The target is ADP-ribosylation factor-like protein 15 from Pongo abelii.

Target sequence: MSDLRMTEAFLYMDYLCFRALCCKGPPPARPEYDLVCIGLTGSGKTSLLSKLCSESPDNVVSTTGFSIKAVPFQNAILNVKELGGADNIRKYWSRYYQGSQGVIFVLDSASSEDDLEAARNELHSALQHPQLCTLPFLILANHQDKPAARSVQEIKKYFELEPLARGKRWILQPCSLDDMDALKDSFSQLINLLEEKDHEAIRM

Starting minibinder sequence: NEKKEEMKEITKQFLKNTIPLMMKAPKIAKDMKEAGEIDEEAEEKFLMKMRKIRIQTKYFVEDMEEVLQ

This is the structural model for those sequences.
Amino acid sequence: MSDLRMTEAFLYMDYLCFRALCCKGPPPARPEYDLVCIGLTGSGKTSLLSKLCSESPDNVVSTTGFSIKAVPFQNAILNVKELGGADNIRKYWSRYYQGSQGVIFVLDSASSEDDLEAARNELHSALQHPQLCTLPFLILANHQDKPAARSVQEIKKYFELEPLARGKRWILQPCSLDDMDALKDSFSQLINLLEEKDHEAIRM
Amino acid sequence: NEKKEEMKEITKQFLKNTIPLMMKAPKIAKDMKEAGEIDEEAEEKFLMKMRKIRIQTKYFVEDMEEVLQ
Repeated sequence: MSDLRMTEAFLYMDYLCFRALCCKGPPPARPEYDLVCIGLTGSGKTSLLSKLCSESPDNVVSTTGFSIKAVPFQNAILNVKELGGADNIRKYWSRYYQGSQGVIFVLDSASSEDDLEAARNELHSALQHPQLCTLPFLILANHQDKPAARSVQEIKKYFELEPLARGKRWILQPCSLDDMDALKDSFSQLINLLEEKDHEAIRM
Repeated sequence: NEKKEEMKEITKQFLKNTIPLMMKAPKIAKDMKEAGEIDEEAEEKFLMKMRKIRIQTKYFVEDMEEVLQ
């Protein structure tokens, strides 16, 4: 650990020195938000996050594992913990909720009825979880490019989101890998909710 | 026994996620220096890789502390 931290610090300091040689000060700071991203296997969360980061998709490979995606936006950096979606890994999700400021939930709009019911149960559990229940939620109805995809209105009704999420800050948006502009807009809406929560926390 | 296997898995995952970043980030910085200018896209990639290293290190420490608790 000490050797890695020294190497990282050296790289960053060397970069700052080079930036100064180019007559530039340190880069402007952007607010950072720690988020958790959950969803069942097959929902497409890895592909969405990796494309937002311009990275190759990778698997979340360990039983206790997660993957970090650092997603830059003009006015914020989102530090996203992508959690594994397999049945045997989902029971460890609550270990990683601590310190999260918002939740991204990804579902497969075109999934079987059994998988959609499982996704419904997981979303309901997350909305009621003590560590998450006060956080903003971005719910992504993925795979809207598929013919079997359910509409946002069908998903809202099936998941009973209006009564269950009453009084909560949540956004439900359609998405697909074919429309990254819409996906980025959905994340911008989440950033707005995160900024609003920061304003409320500052009030005395 | 069980704690020891969990610690090995946490370490393995951390190294798998972090070593490629430590190989790629210096190359980006080196390429910018050789070009003699700051390319905004390369700079953003460098900064994001450095952030990922910092964040993964934070969670590695927290995970190890939890297991040792």

Every structure and every effect on binding here is computed, reflecting a prediction model's judgment of the interface rather than a measurement.

What happens when the binder takes Gln13→Asn and Gln56→Tyr together? Gln13, in its first helix, grazes the target's Val61, Ser62 and Phe66, while Gln56, in its second, rests on target Ile68.

The pair is predicted to be very helpful and becomes the running best. Asn13 hydrogen-bonds to the target backbone at Phe66. Tyr56 lies across Phe66, Ser67 and Ile68 and hydrogen-bonds to the backbone of Ile68. Both plausibly improve the fit to this strand, though neither can take sole credit.

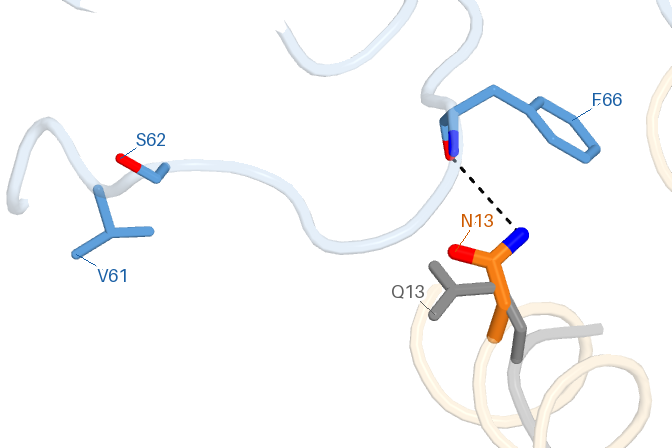
Gln13→Asn beside target Val61, Ser62 and Phe66, with the old side chain in gray, the new one in orange and the target's residues in blue. Only one of the repeated predictions is pictured each time, with dashes for its possible hydrogen bonds; some don't hold up in repeat predictions, and the text doesn't count them.

How do Lys33→Val and Phe46→Ile fare? Lys33, in the first helix, forms a salt bridge with target Asp14 and leans on Phe18. Phe46, in the second, sits against target Tyr15.

By the model, this variant is far less likely to bind. The binder shifts, Val33 finds no lasting partner, and Ile46 only brushes target Met13 and Leu16. Smaller side chains probably cannot replace the charge pair and aromatic packing along this target helix.

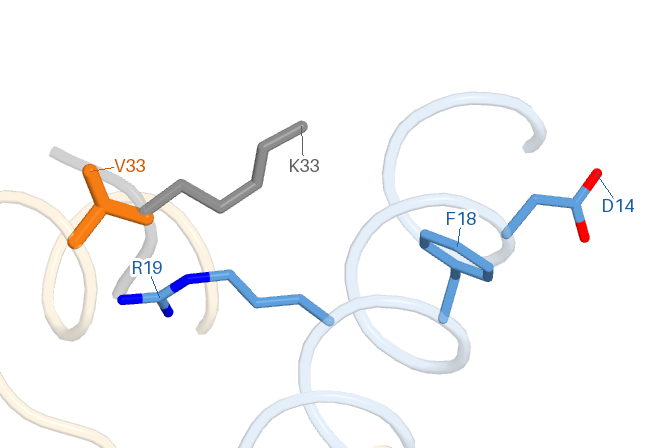
Lys33→Val, with target Asp14, Phe18 and Arg19.

What about Lys33→Tyr with Met48→Leu? This round again replaces the partner of target Asp14 and Phe18, along with a second-helix methionine that nestles against target Ala70, Pro72 and Ile77.

The combination is predicted to be very harmful. The model cannot place the binder reliably, so there are no new contacts to read. Losing the Lys33 salt bridge is a possible common cause with the previous round, but neither round isolates it.

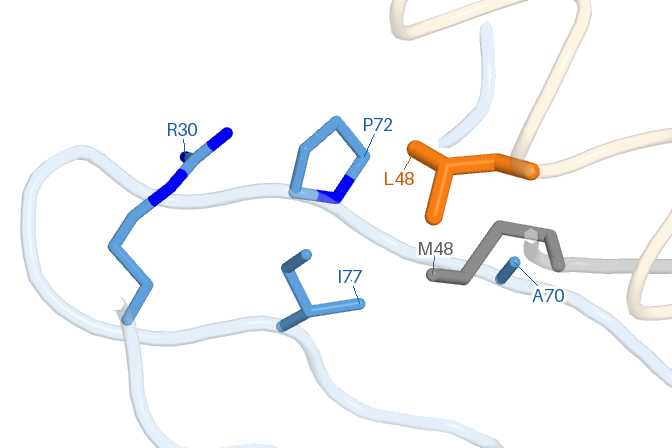
Met48→Leu among target Arg30, Ala70, Pro72 and Ile77.

What does Pro26→Ser do alone? This first-helix proline rests against the target's Leu11.

The model makes binding much less likely. Ser26 hardly reaches Leu11, and although some packing appears elsewhere, binder Asn13 loses its hydrogen bond and contacts with target Phe18 and Lys24 drop out. Removing the proline may alter the helix's shape enough to disturb distant contacts in this design.

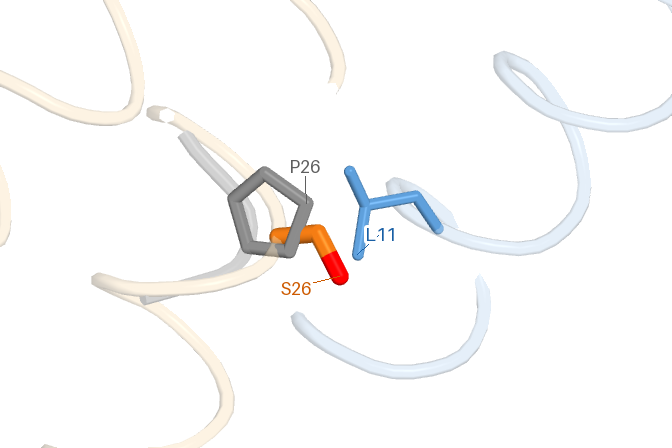
Pro26→Ser next to target Leu11.

What if Lys52→Glu reverses a charge in the second helix? Lys52 pairs with target Glu55 and touches Ile68 and Ala70.

This change is predicted to be helpful and joins the running best. Glu52 lies along target Ile68, Lys69 and Ala70 and hydrogen-bonds to the backbone of Ala70, while binder Lys49 takes over the salt bridge to Glu55. The binder thus seems to gain a backbone anchor without leaving that target charge unpaired.

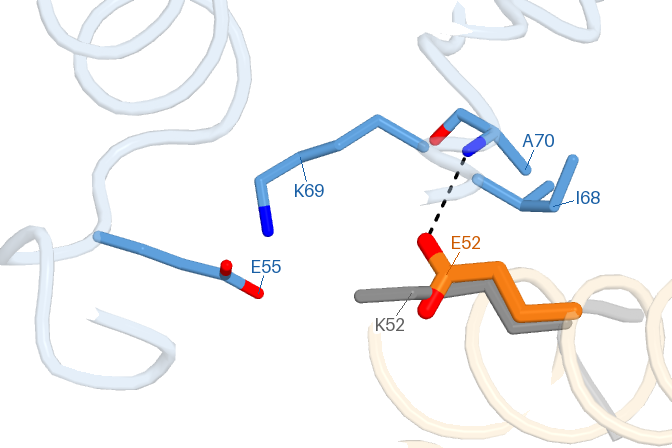
Lys52→Glu, with target Glu55, Ile68, Lys69 and Ala70.

How does the binder respond to Ile38→Glu and Asp63→Trp? Ile38, in the loop between its helices, contacts target Phe18, Arg19 and Cys22. Asp63, in the second helix, makes a salt bridge with target Arg95 and a hydrogen bond with Tyr96.

It is less likely to bind, by the model. Glu38 pairs with target Lys24, and Trp63 settles against target Phe66 and Tyr96. These new contacts apparently do not repay the lost loop packing and polar bonds.

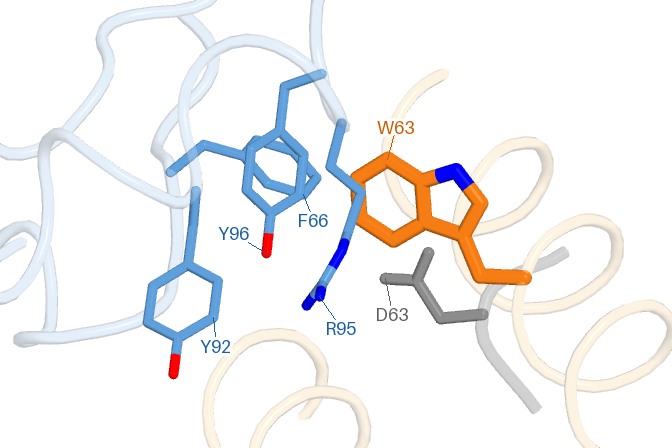
Asp63→Trp near target Phe66, Tyr92, Arg95 and Tyr96.

Where do Glu52→Gln and Arg54→Leu lead? Glu52 holds the target strand from Ile68 to Ala70, and Arg54, on the same binder helix, lies against target Glu8 in a salt bridge.

Together they are predicted to be very harmful. No dependable bound arrangement emerges, so contacts cannot explain the result. Each change removes a charge, and either loss could matter.

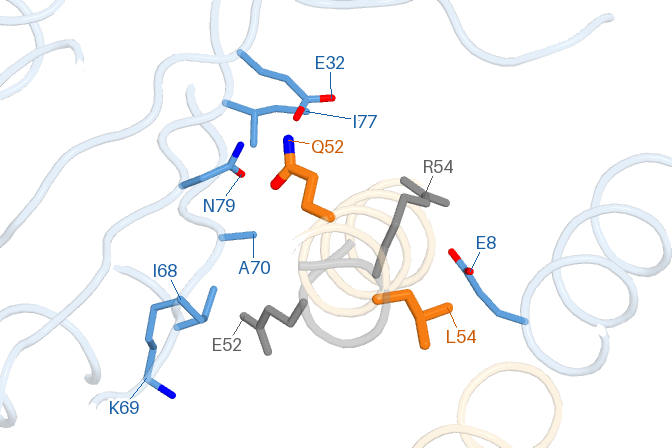
Glu52→Gln and Arg54→Leu laid onto the earlier design's pose, with target residues including Glu8, Glu32, Ile68 and Ala70.

What comes of Ile38→Lys with Glu52→Asp? The loop isoleucine covers target Phe18, Arg19 and Cys22, while the glutamate runs along target Ile68 to Ala70.

Binding becomes far less likely in the model. Lys38 makes no persistent contact. Asp52 keeps the hydrogen bond to the Ala70 backbone but, being one carbon shorter, gives up the packing. Lost surface contact at either site may be responsible.

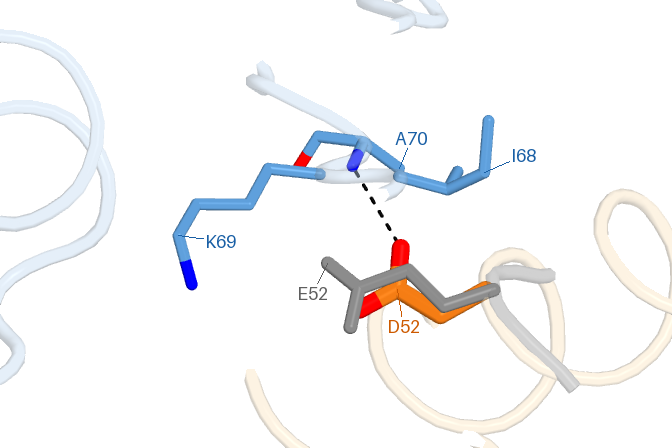
Glu52→Asp beside target Ile68, Lys69 and Ala70.

What is the effect of Glu44→Ser? Early in the second helix, Glu44 forms a salt bridge with target Arg30 and touches Pro72.

The change is predicted to be harmless but brings no gain, so the running best keeps Glu44. Ser44 only skims Pro72, and the salt bridge is gone. That bridge may contribute little, as is common when water competes for charged groups.

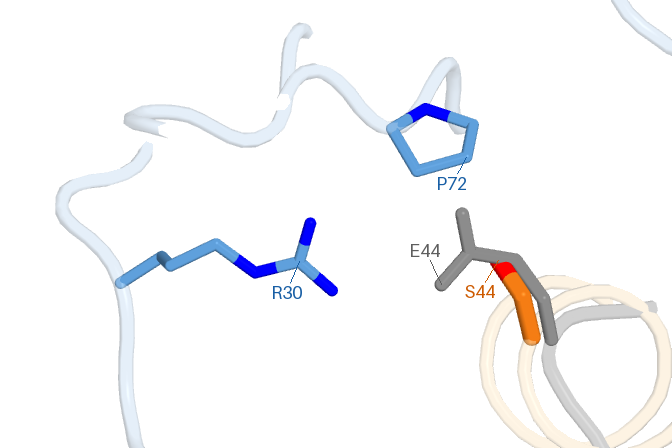
Glu44→Ser, with target Arg30 and Pro72.

What happens with two new aromatic rings, Arg54→Tyr and Glu66→Phe? Both old residues make salt bridges from the second helix, Arg54 to target Glu8 and Glu66 to target Arg95.

This pair is predicted to be very harmful. The binder adopts a different pose, with Tyr54 against target Met13 and Asp14 and Phe66 lacking a stable partner. One or both charge pairs may help set the original orientation.

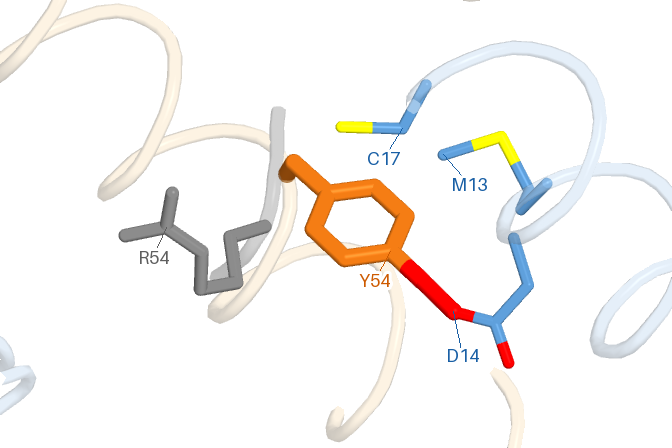
Arg54→Tyr with the old binder laid onto the new pose, near target Met13, Asp14 and Cys17.

How about Glu52→Ile and Tyr56→Phe? Between them, the old residues cover the target strand from Phe66 to Ala70, hydrogen-bonding to its backbone at Ala70 and Ile68, respectively.

The model finds this design much less likely to bind. Ile52 still touches Ile68 and Ala70, and Phe56 retains the tyrosine's packing partners, but both hydrogen bonds vanish. This suggests that greasy contact alone is not enough here, though the two losses cannot be separated.

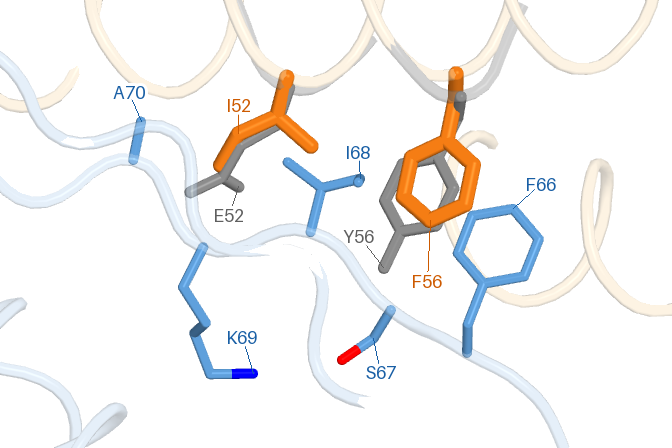
Tyr56→Phe and Glu52→Ile along target Phe66 through Ala70.

What if Pro26→Ser comes with Arg51→Ile? Pro26 contacts target Leu11. Arg51, in the second helix, forms a salt bridge with target Glu32 and also rests on Ala70 and Ile77.

The pair is predicted to be helpful, and both changes enter the running best. Ser26 again scarcely meets Leu11. Ile51 keeps the contacts with Ala70 and Ile77, while binder Arg54 takes up the bridge to Glu32.

Isoleucine plausibly suits that nonpolar patch. Still, it is never tried alone, and the serine that was predicted to be very harmful earlier now sits in a design carrying Glu52, so the credit remains unassigned.

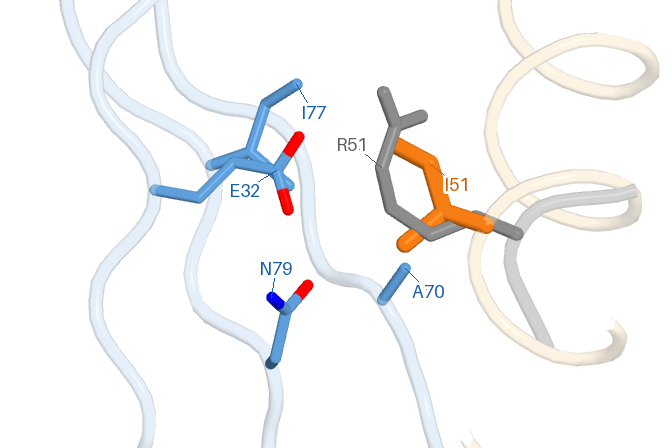
Arg51→Ile among target Glu32, Ala70, Ile77 and Asn79.

How do Glu44→Ala and Arg54→Leu play out? Glu44 meets target Arg30 and Pro72, and Arg54 is now paired with target Glu32.

By the model, binding is far less likely. Ala44 has no consistent contact, and Leu54 merely grazes target Glu8. Since serine was tolerated at position 44, losing Arg54 is the likelier cause, perhaps because it leaves Glu32 without a positive partner.

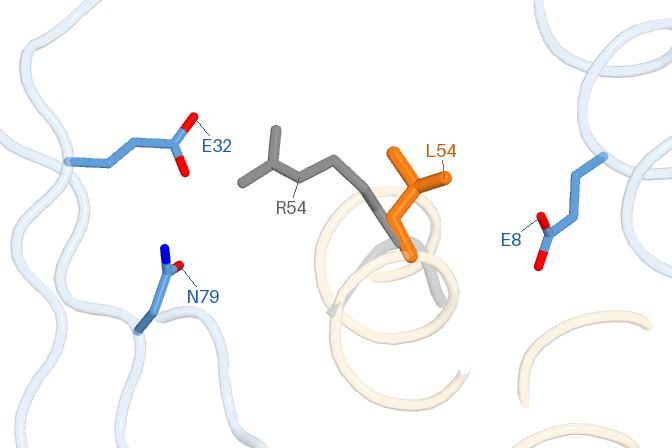
Arg54→Leu, with target Glu8, Glu32 and Asn79.

What follows from Met22→Phe and Glu52→Pro? Met22, in the first helix, lies against target Leu4, Thr7 and Glu8, while Glu52 sits on the target strand, bonded to Ala70.

These changes are predicted to be very harmful, and the model settles on no trustworthy placement. Proline could distort the second helix, or the rigid phenylalanine could fit poorly, but there are no contacts to decide between these ideas.

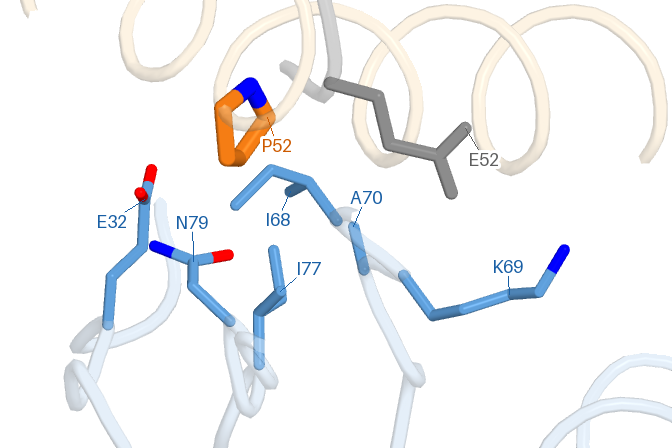
Glu52→Pro laid onto the earlier design's pose, with target residues including Ile68, Lys69 and Ala70.

What does Glu52→Thr do by itself? A small, branched polar residue replaces the glutamate that spans target Ile68 to Ala70 and bonds to the backbone there.

The variant is much less likely to bind, according to the model. Thr52 touches the same residues without making the hydrogen bond. The pose shifts, and binder Phe14 leaves target Met1 and Leu4. The glutamate's combination of reach and bonding probably helps hold the binder in register.

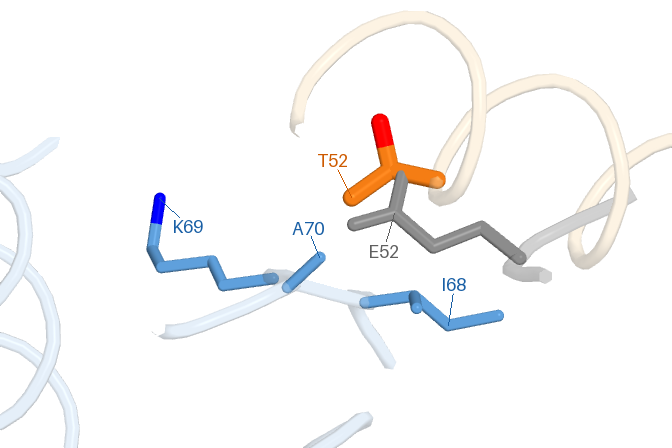
Glu52→Thr against target Ile68, Lys69 and Ala70.

How does Ile38→Leu affect the loop? Here the binder's isoleucine sits on target Phe18, Arg19 and Cys22.

The swap is predicted to be harmless, with no clear advantage, so Ile38 stays. Leu38 keeps those partners and also reaches target Lys24. This patch appears to accept a hydrophobic side chain of this size with either branching pattern.

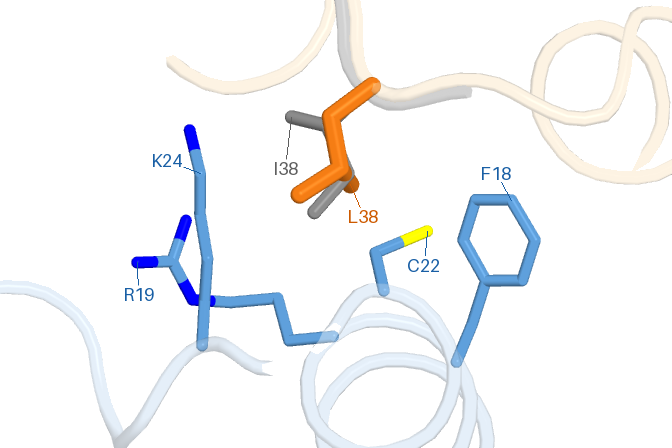
Ile38→Leu beside target Phe18, Arg19, Cys22 and Lys24.

What about Glu52→Ser? Again the residue replaced is the glutamate that lies along target Ile68 and Lys69 and bonds to the backbone of Ala70.

Serine is predicted to be very harmful. The model gives no reliable complex to inspect, though a side chain this short is probably unable to supply both the packing and the hydrogen bond.

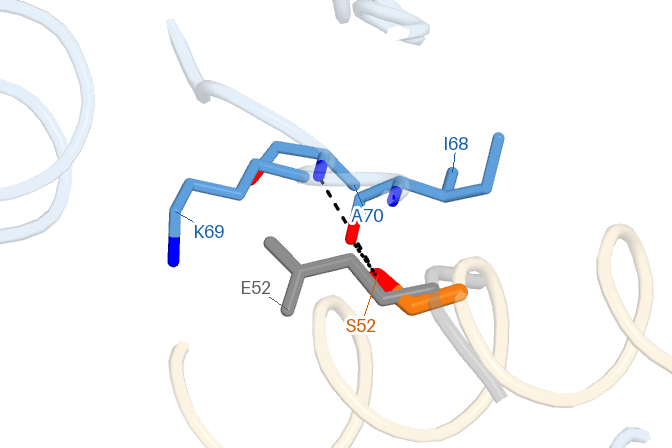
Glu52→Ser, with target Ile68, Lys69 and Ala70.

The best design overall carries Gln13→Asn, Pro26→Ser, Arg51→Ile, Lys52→Glu and Gln56→Tyr. By the model, it is far more likely to bind than the starting design, and its interface is predicted with confidence.

Final sequence: NEKKEEMKEITKNFLKNTIPLMMKASKIAKDMKEAGEIDEEAEEKFLMKMIEIRIYTKYFVEDMEEVLQ

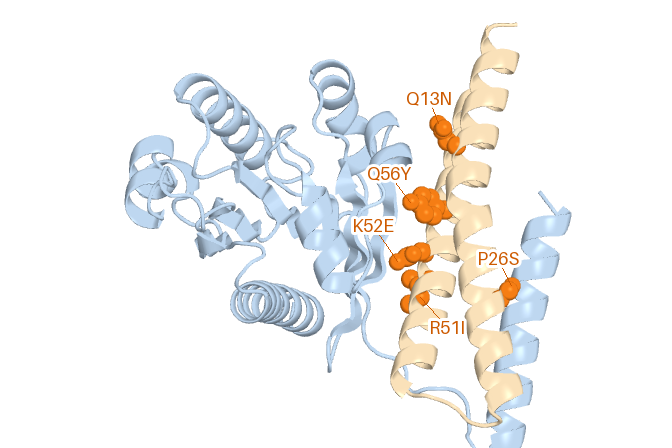
The whole final complex, with the target in pale blue, the binder in pale orange and the side chains that differ from the start as orange spheres.

The predictions favor a binder that meets the target's Phe66 to Ala70 strand with both packing and backbone hydrogen bonds, supplied here by glutamate at binder position 52 and tyrosine at 56. Next to them, nonpolar Met48 and Ile51 cover target Ala70 and Ile77, and Arg54 offers a positive charge to target Glu32. Along the target helix bearing Asp14, Tyr15 and Phe18, the favored binder keeps a lysine at 33, an aromatic ring at 46 and isoleucine or leucine at 38. Many of these preferences rest on paired changes, and the one for Glu52 is the most directly supported.

Binder Glu44 looks dispensable, and the early hydrogen bond from Asn13 is absent from the final interface. The predictions argue against shortening Glu52, stripping the hydrogen-bonding groups from positions 52 and 56, putting a charge at 38, or trading Lys33 or Arg54 for an uncharged side chain.